The target is a thioredoxin domain-containing protein from Candidatus Kryptonia, or possibly one domain of it. The binder is a nanobody, numbered sequentially along its chain.

Target sequence: MKIQFLYFSDCPNHKKARENLLEAIEKARIKDYHIEEIEIKTEEEALKYKFPGSPTIRVNGVDVDPSYMDSGNYGMTCRIYKINGQFYGAPTVEMIKEALEDASFYEGIKEVGGCC

Starting nanobody: QVQLVETGGGLVQAGGSLRLSCAASGRTSRIETMAWFRQAPGTEREFVALILYNGGTDYADSVKGRFVISRDNDKNMAYLQMNSLKSEDTAIYYCGANPLRGNYDDDTGEVKFYWGQGTQVTVSS

Predicted starting complex, target first:
Amino acid sequence: MKIQFLYFSDCPNHKKARENLLEAIEKARIKDYHIEEIEIKTEEEALKYKFPGSPTIRVNGVDVDPSYMDSGNYGMTCRIYKINGQFYGAPTVEMIKEALEDASFYEGIKEVGGCC
Amino acid sequence: QVQLVETGGGLVQAGGSLRLSCAASGRTSRIETMAWFRQAPGTEREFVALILYNGGTDYADSVKGRFVISRDNDKNMAYLQMNSLKSEDTAIYYCGANPLRGNYDDDTGEVKFYWGQGTQVTVSS
């Protein structure tokens, strides 16, 4: 399982997001994973990684926010997460955990080779 | 501290348009998120639209396709173009802002916006 953690250091929320990621990994009981931490330092890097704002977490290339749609708005900025009518500066433990569990399920299917 | 001043409210007929402006000032770092909320009498304050420093937007379902949020980062201004206005849009409109080193709830991570005084929008039939 590949986890990308992208952040812009001037936004304070990457600290909370890192804590939430680690808690979500533990609660989802993920054993085989790799976290690639990527600090976005330039607008060119933001474009390269299609970075919509800090923090961003991707599991096997998929954003942890199920409502996320790539609108082409990239940059060195703080990201806002809308969850149940409330606004957060980081993805929640539950949001990340669900993304990890979905990814774990699909990896299990791939390992069996499509057997019933 | 961030101070927010809304302008552009007023009386307009249904189907008409208004453009709200929000000016942010203070001694904080750049403003990351600017937002509009509204409150009609006897209701809770509801989300209308937000815009990030990079131009990313989000809208309440009730205003999608009718309202357009924009910003001028150099002037710390946000704008709300309100088209095809309905009587249900009648409310006090509040500008909210969260600076780069913004205020978040330590336990939940929820955004704590700075708020303006509001501007009245009244849509007559």

The site includes a helix bearing target Pro12, Asn13 and Lys16, loops around Asp10 and Asn73 to Ile80, and strand residues Lys82 and Gln86 to Tyr88, followed by Gly89 and Ala90. The nanobody's CDR1 and CDR2 loops mainly meet the Asn73 to Lys82 stretch, its framework covers target Phe87, and CDR3 lies along the strand and reaches the helix.

Every structure and binding outcome here comes from computation, with none measured experimentally. Each round is compared with the template, the best design so far, which changes only when a variant improves on it.

## Round 1: position 59

What does Y59R do in CDR2?

Result: Predicted binding is about unchanged. Binder Tyr59 only grazes target Lys82 and arginine finds no lasting partner, so little seems at stake. Binder Tyr104 also loses its hydrogen bond to target Asn13, without evident cost.

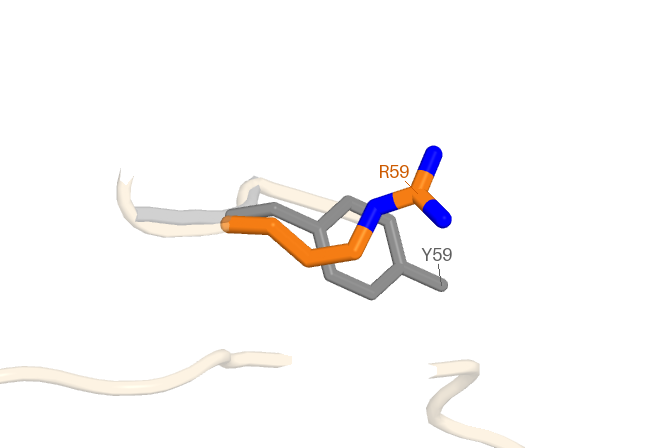
Y59R, with no target residue near enough to draw; close-ups show old side chains gray, new ones orange and target residues blue. Only one of the repeated predictions is pictured each time, with dashes for its possible hydrogen bonds; only those that persist from model to model count as bonds in the text.

## Round 2: along CDR3

How do D106E, T108D, G109P and E110I fare together?

Result: They are predicted to weaken binding greatly, leaving no reliable pose. Binder Gly109 had a backbone hydrogen bond with target Gly89, and Glu110 rested against target Gln86 and Tyr88. Proline lacks a backbone NH and might disrupt this pairing, though no replacement is isolated.

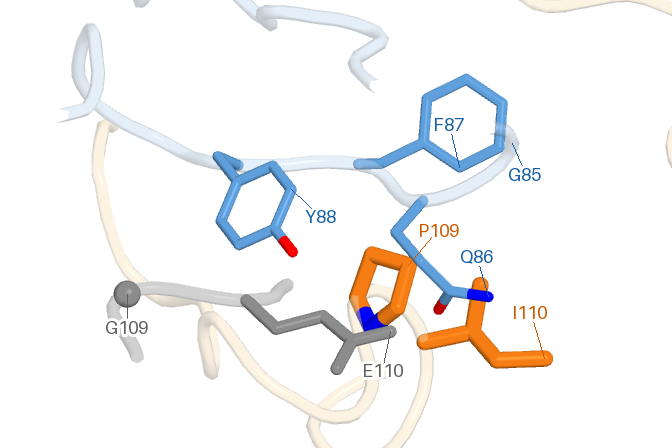
G109P and E110I, overlaid on the template's pose, near target Gln86, Phe87 and Tyr88.

## Round 3: all three loops

What follows from R30T, L52I, G55E and G109S?

Result: The set is computed to be highly unfavorable, and its placement is uncertain. In the template, binder Arg30 hydrogen-bonds to the target Met76 backbone and Leu52 leans on target Ile80. Threonine may be too short to stand in for arginine, but any of the four could contribute.

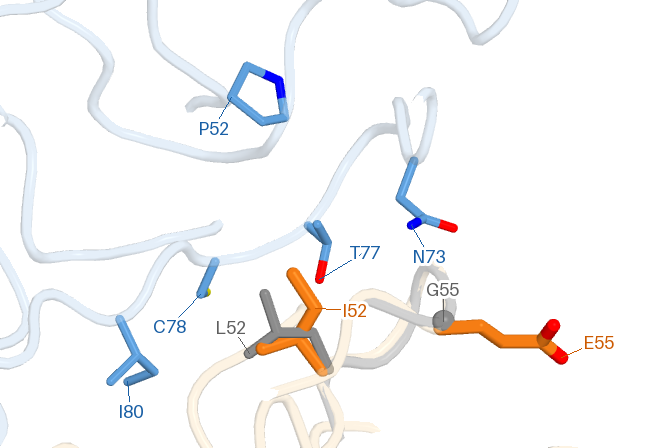
L52I and G55E, overlaid on the template's pose, near target Asn73, Thr77 and Ile80.

## Round 4: position 104

What happens with Y104R in CDR3?

Result: This replacement is predicted to weaken binding sharply, with no dependable pose. Binder Tyr104 lay against target Pro12, Asn13 and Gly89 and hydrogen-bonded to Asn13. A flexible, charged chain probably substitutes poorly for that flat ring.

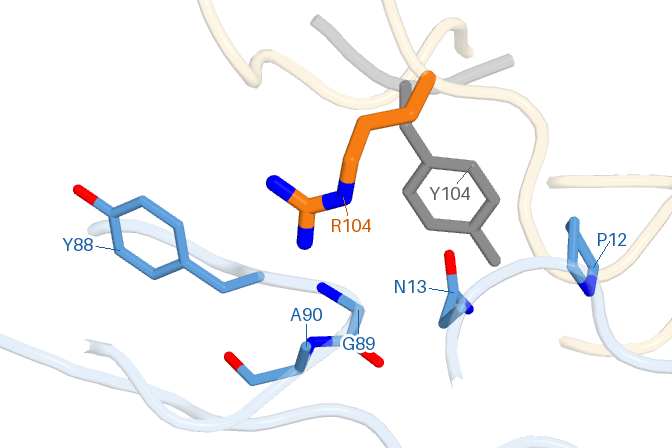
Y104R, overlaid on the template's pose, near target Pro12, Asn13 and Gly89.

## Round 5: position 109

How does G109M compare?

Result: It is predicted to strengthen binding, and the variant becomes the template. Binder Met109 keeps glycine's backbone hydrogen bond with target Gly89 and adds packing against Asn13, Lys16 and Ala90. Its long nonpolar side chain appears to fill unused space, outweighing the loss of binder Tyr104's hydrogen bond to target Asn13.

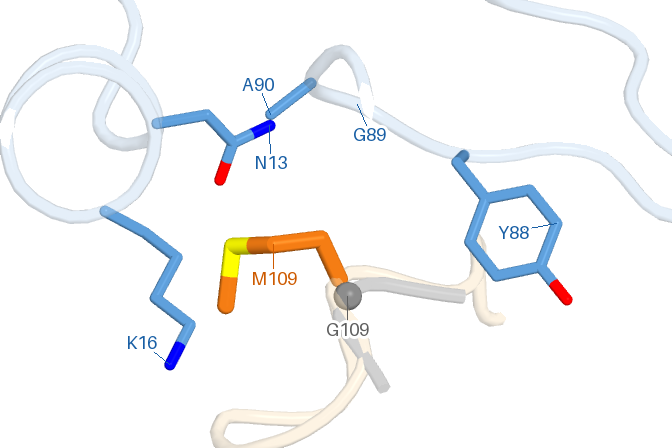
G109M beside target Asn13, Lys16, Gly89 and Ala90.

## Round 6: position 110

Does the charge reversal E110K matter?

Result: Computed binding stays about level. Binder Lys110 still lies against target Tyr88 and now contacts and hydrogen-bonds to Gln86. Binder Asn54 gains contact with target Tyr74, and Tyr104's hydrogen bond returns. These additions do not explain the flat outcome.

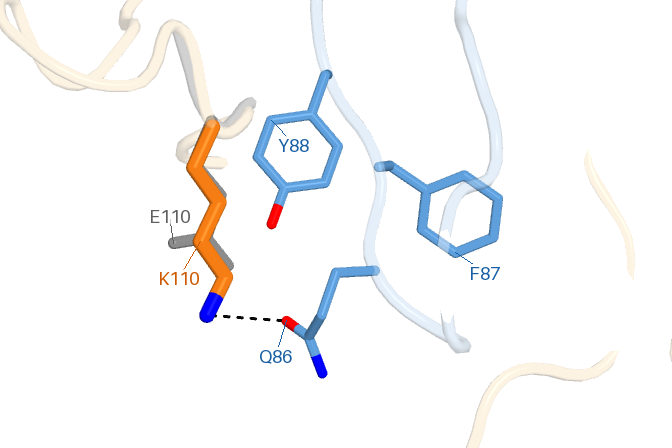
E110K beside target Gln86, Phe87 and Tyr88.

## Round 7: position 106

What does D106E do alone?

Result: Little change in binding is predicted. Binder Asp106 has no stable partner, and the longer glutamate merely brushes target Lys16, forming no salt bridge. Tyr104's hydrogen bond again reappears without apparent benefit.

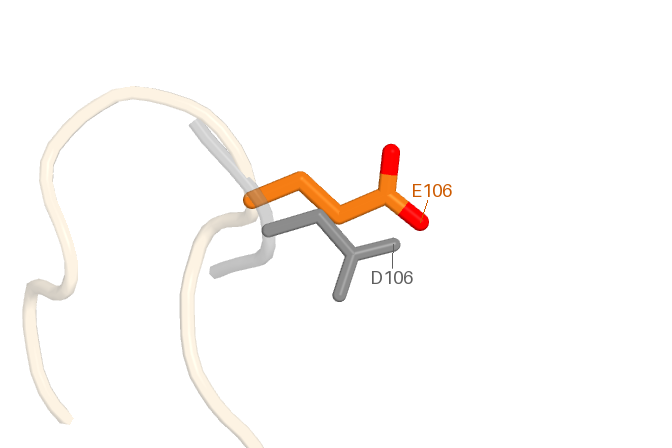
D106E, with no target residue near enough to draw.

## Round 8: position 33

What is the effect of T33L in CDR1?

Result: It is computed to be unfavorable. Binder Leu33 presses against target Ile80, which threonine only skimmed in this template, but binder Leu52 loses its own contact there. The two leucines may compete for space. Tyr104 regains its hydrogen bond here too.

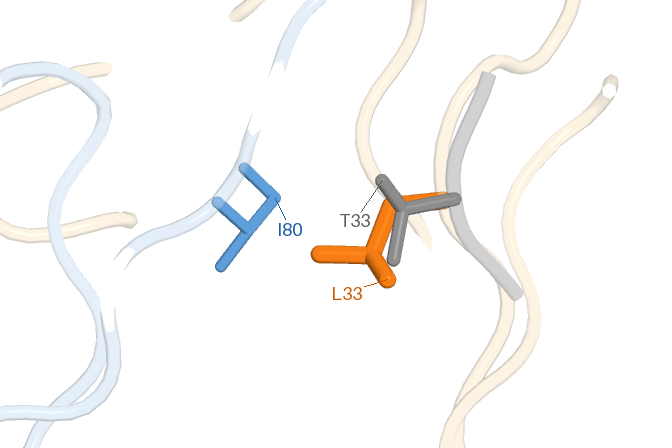
T33L beside target Ile80.

## Round 9: position 30

How does R30L fare?

Result: A large weakening of binding is predicted. Leucine cannot donate binder Arg30's side-chain hydrogen bond to the target Met76 backbone, and it settles on nothing else. Binder Leu52 also leaves target Ile80, suggesting that the arginine helps seat neighboring loops.

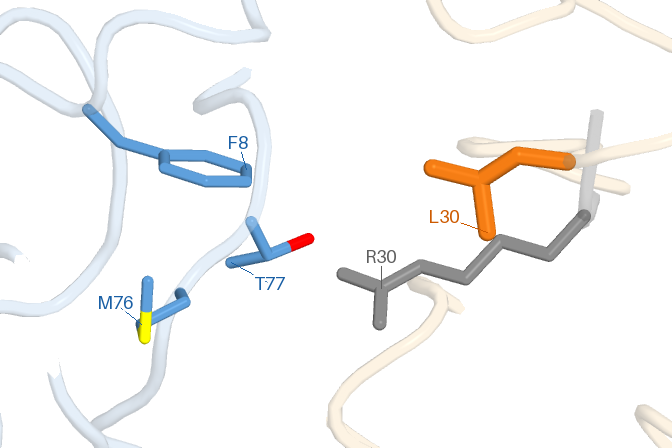
R30L near target Phe8, Met76 and Thr77.

## Round 10: CDR2 and CDR3

What comes of L50T, Y104N, D107L and V111T?

Result: Together they are computed to be very unfavorable, and no trustworthy pose emerges. Binder Leu50 and Val111 both covered target Phe87, and polar threonines probably suit that ring less well. The Tyr104 ring goes too, so the cause cannot be pinned down.

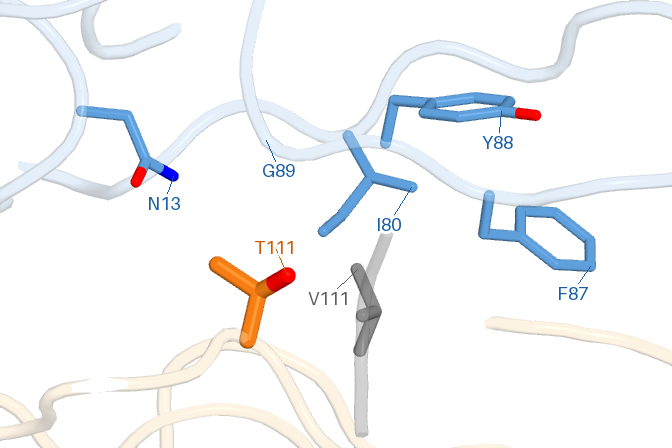
V111T, overlaid on the template's pose, near target Phe87, Tyr88 and Gly89.

## Round 11: across the interface

How do T33L, G56A, R101D and E110K combine?

Result: The combination is predicted to strengthen binding, and all four enter the template. Binder Leu33 now packs against target Ile80, Ala56 against Asn73, and Lys110 against Gln86 as well as Tyr88. Binder Asp101 gives up arginine's salt bridge with target Asp10. Meanwhile, binder Leu100 reaches target Cys11, Met109 settles against Gly89, and Tyr104's hydrogen bond returns.

Broader packing may be responsible, but no single replacement earns the credit. Alone, T33L was computed to be unfavorable and E110K neutral, so context may matter.

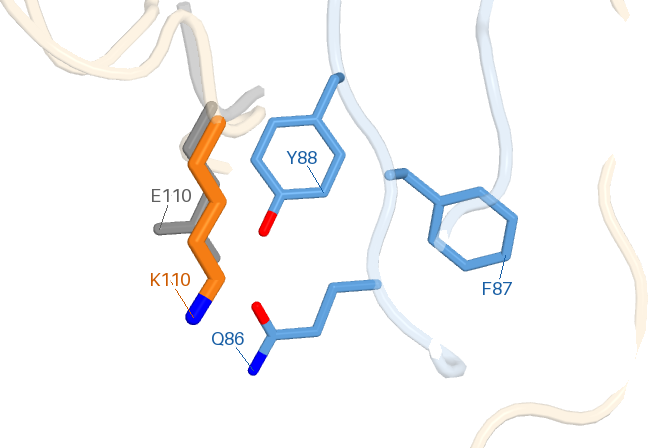
E110K beside target Gln86, Phe87 and Tyr88.

## Round 12: position 111

What does V111Y do?

Result: It is predicted to weaken binding severely, and the pose becomes unreliable. Binder Val111 paired its backbone with target Phe87 while nestling against Phe87 and Tyr88. Tyrosine is probably too bulky for that space.

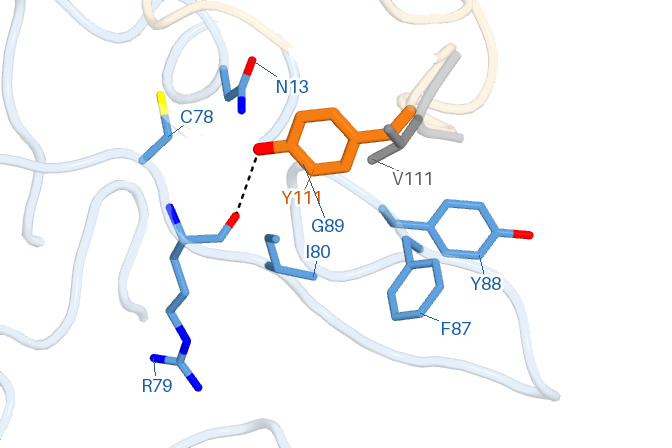
V111Y near target Ile80, Phe87 and Tyr88.

## Round 13: position 106

How does D106E behave in the current template?

Result: Predicted binding holds roughly steady. Either acid at binder position 106 only grazes target Lys16, so the extra length seems to offer nothing.

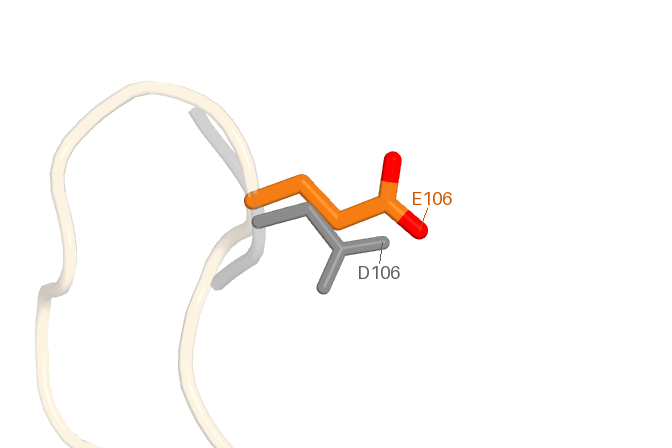
D106E, with no target residue close enough to show.

## Round 14: CDR1 and CDR2

What follows from R30K, L52K, Y53D and Y59W?

Result: This set is computed to be unfavorable. Binder Lys30 fails to keep arginine's bond to target Met76, and Lys52 trades packing on target Ile80 for a hydrogen bond to the Cys78 backbone. Positions 53 and 59 contribute little contact before or after. Binder Glu32 and Ala56 lose packing, and Leu100 shifts from target Asp10 to Cys78. The missing arginine is a plausible cause, though it is not isolated.

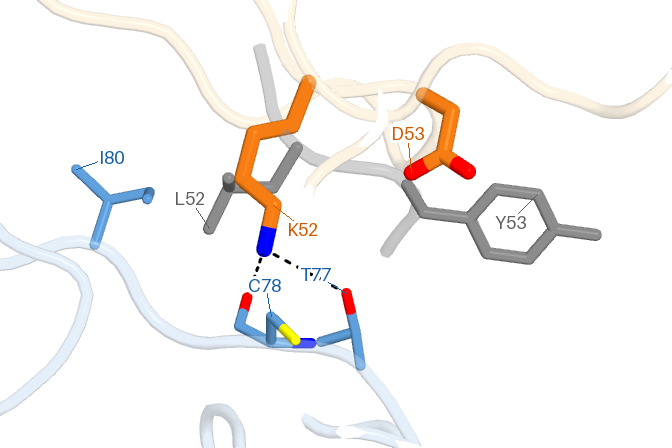
L52K and Y53D near target Thr77, Cys78 and Ile80.

## Round 15: position 52

What happens with L52T?

Result: It is computed to be favorable and joins the template. Binder Thr52 has only slight contact with target Ile80, where leucine packed, while binder Asp58 gains packing against target Lys82. With binder Leu33 already covering Ile80, a smaller neighbor may relieve crowding.

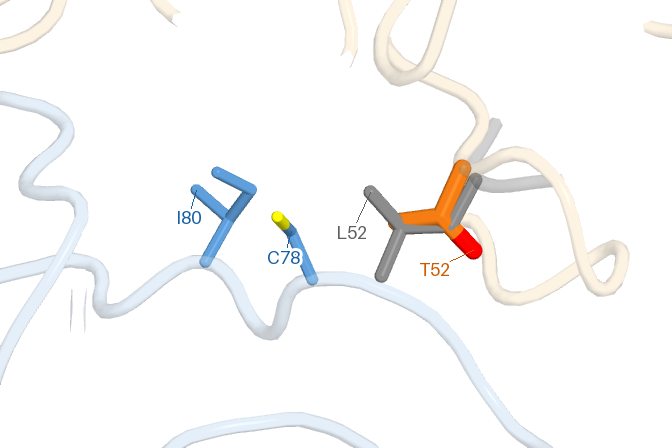
L52T near target Cys78 and Ile80.

## Round 16: all three loops

How do E32Y, N54R, G55L and L100R fare?

Result: They are predicted to weaken binding drastically, with no credible pose. Binder Glu32 hydrogen-bonded to target Thr77 and the Cys78 backbone, Asn54 bonded to the Asn73 backbone, and Leu100 covered Asp10 and Cys11. Four larger side chains may spoil this close fit, but their separate effects are unknown.

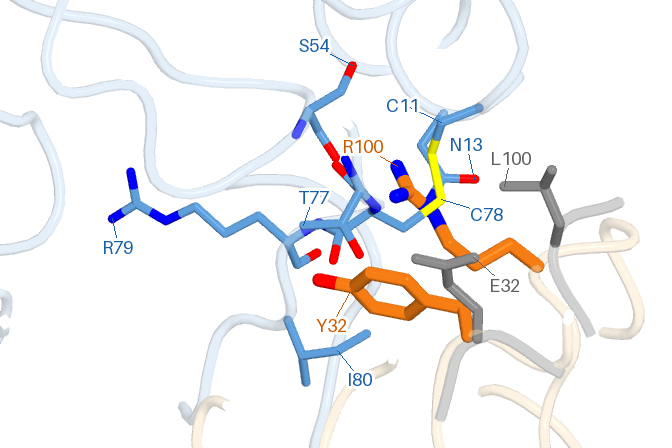
L100R and E32Y, overlaid on the template's pose, near target Cys11, Thr77 and Cys78.

## Round 17: position 104

What is the effect of Y104K?

Result: Lysine is predicted to weaken binding. It rests on target Pro12, giving up tyrosine's hydrogen bond to Asn13 and packing on Asn13 and Gly89. Binder Asp58 also loses packing against target Lys82. As with arginine, a charged chain seems a poor substitute for the ring.

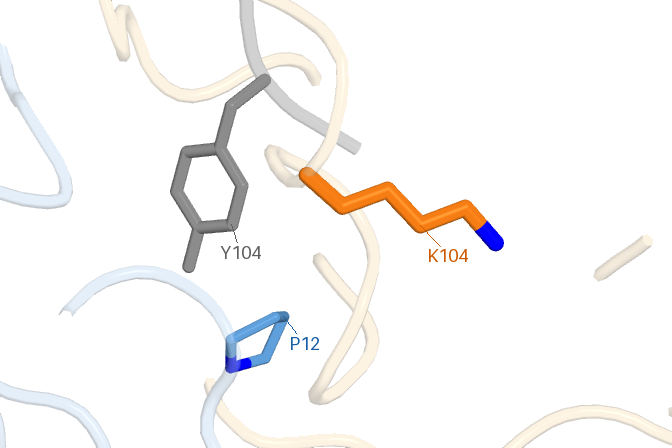
Y104K beside target Pro12, with the old binder overlaid on the new pose.

## Round 18: CDR2 and CDR3

What comes of L50V, N54D, Y104H and K110E?

Result: The group is computed to be strongly unfavorable, leaving the pose in doubt. Binder Val50 has less reach toward target Phe87, Asp54 lacks the side-chain donor that suits the target Asn73 backbone, and His104 offers a smaller ring. Lys110's bond to target Gln86 is also at stake. Any of these could matter.

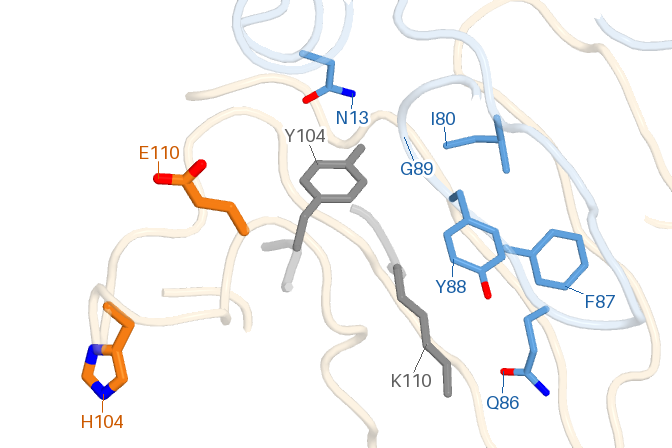
K110E and Y104H, overlaid on the template's pose, near target Asn13, Gln86 and Tyr88.

## What this target wants

The best design comes from round 15 and carries T33L, L52T, G56A, R101D, G109M and E110K. It is predicted to bind far better than the start, with a confidently modelled interface.

Final nanobody: QVQLVETGGGLVQAGGSLRLSCAASGRTSRIELMAWFRQAPGTEREFVALITYNGATDYADSVKGRFVISRDNDKNMAYLQMNSLKSEDTAIYYCGANPLDGNYDDDTMKVKFYWGQGTQVTVSS

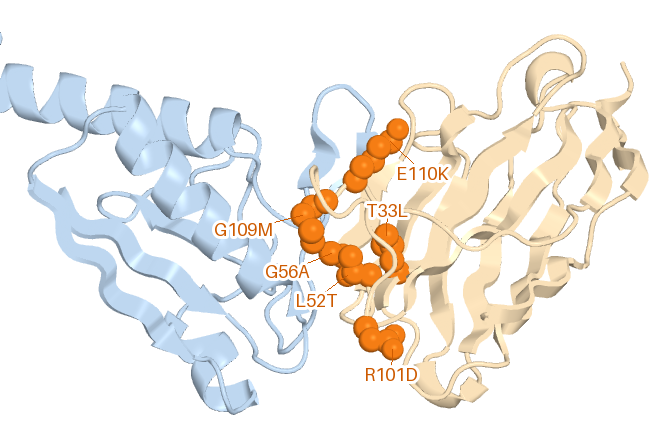
The final complex, with the target pale blue, the binder pale orange and side chains that differ from the start as orange spheres.

The predictions favor a CDR3 whose backbone pairs with target Phe87 and Gly89, with compact valine at binder position 111, methionine at 109 and tyrosine at 104. Tyr104's packing appears more important than its hydrogen bond, which comes and goes with little computed effect. Binder Phe47 and Leu50 give target Phe87 nonpolar cover, and Leu100 covers target Asp10 and Cys11.

At the other side of the site, the predictions favor arginine at binder position 30 and, once Leu33 covers target Ile80, a small threonine at 52. Binder Glu32, Asn54 and Asp58 supply hydrogen bonds and a salt bridge in the model, though none is tested alone. Binder positions 59, 106 and 110 tolerate the single replacements tried.

The changes to avoid, by these predictions, are a bulky ring at binder position 111, a positively charged chain at 104, loss of Arg30, and crowding around target Ile80.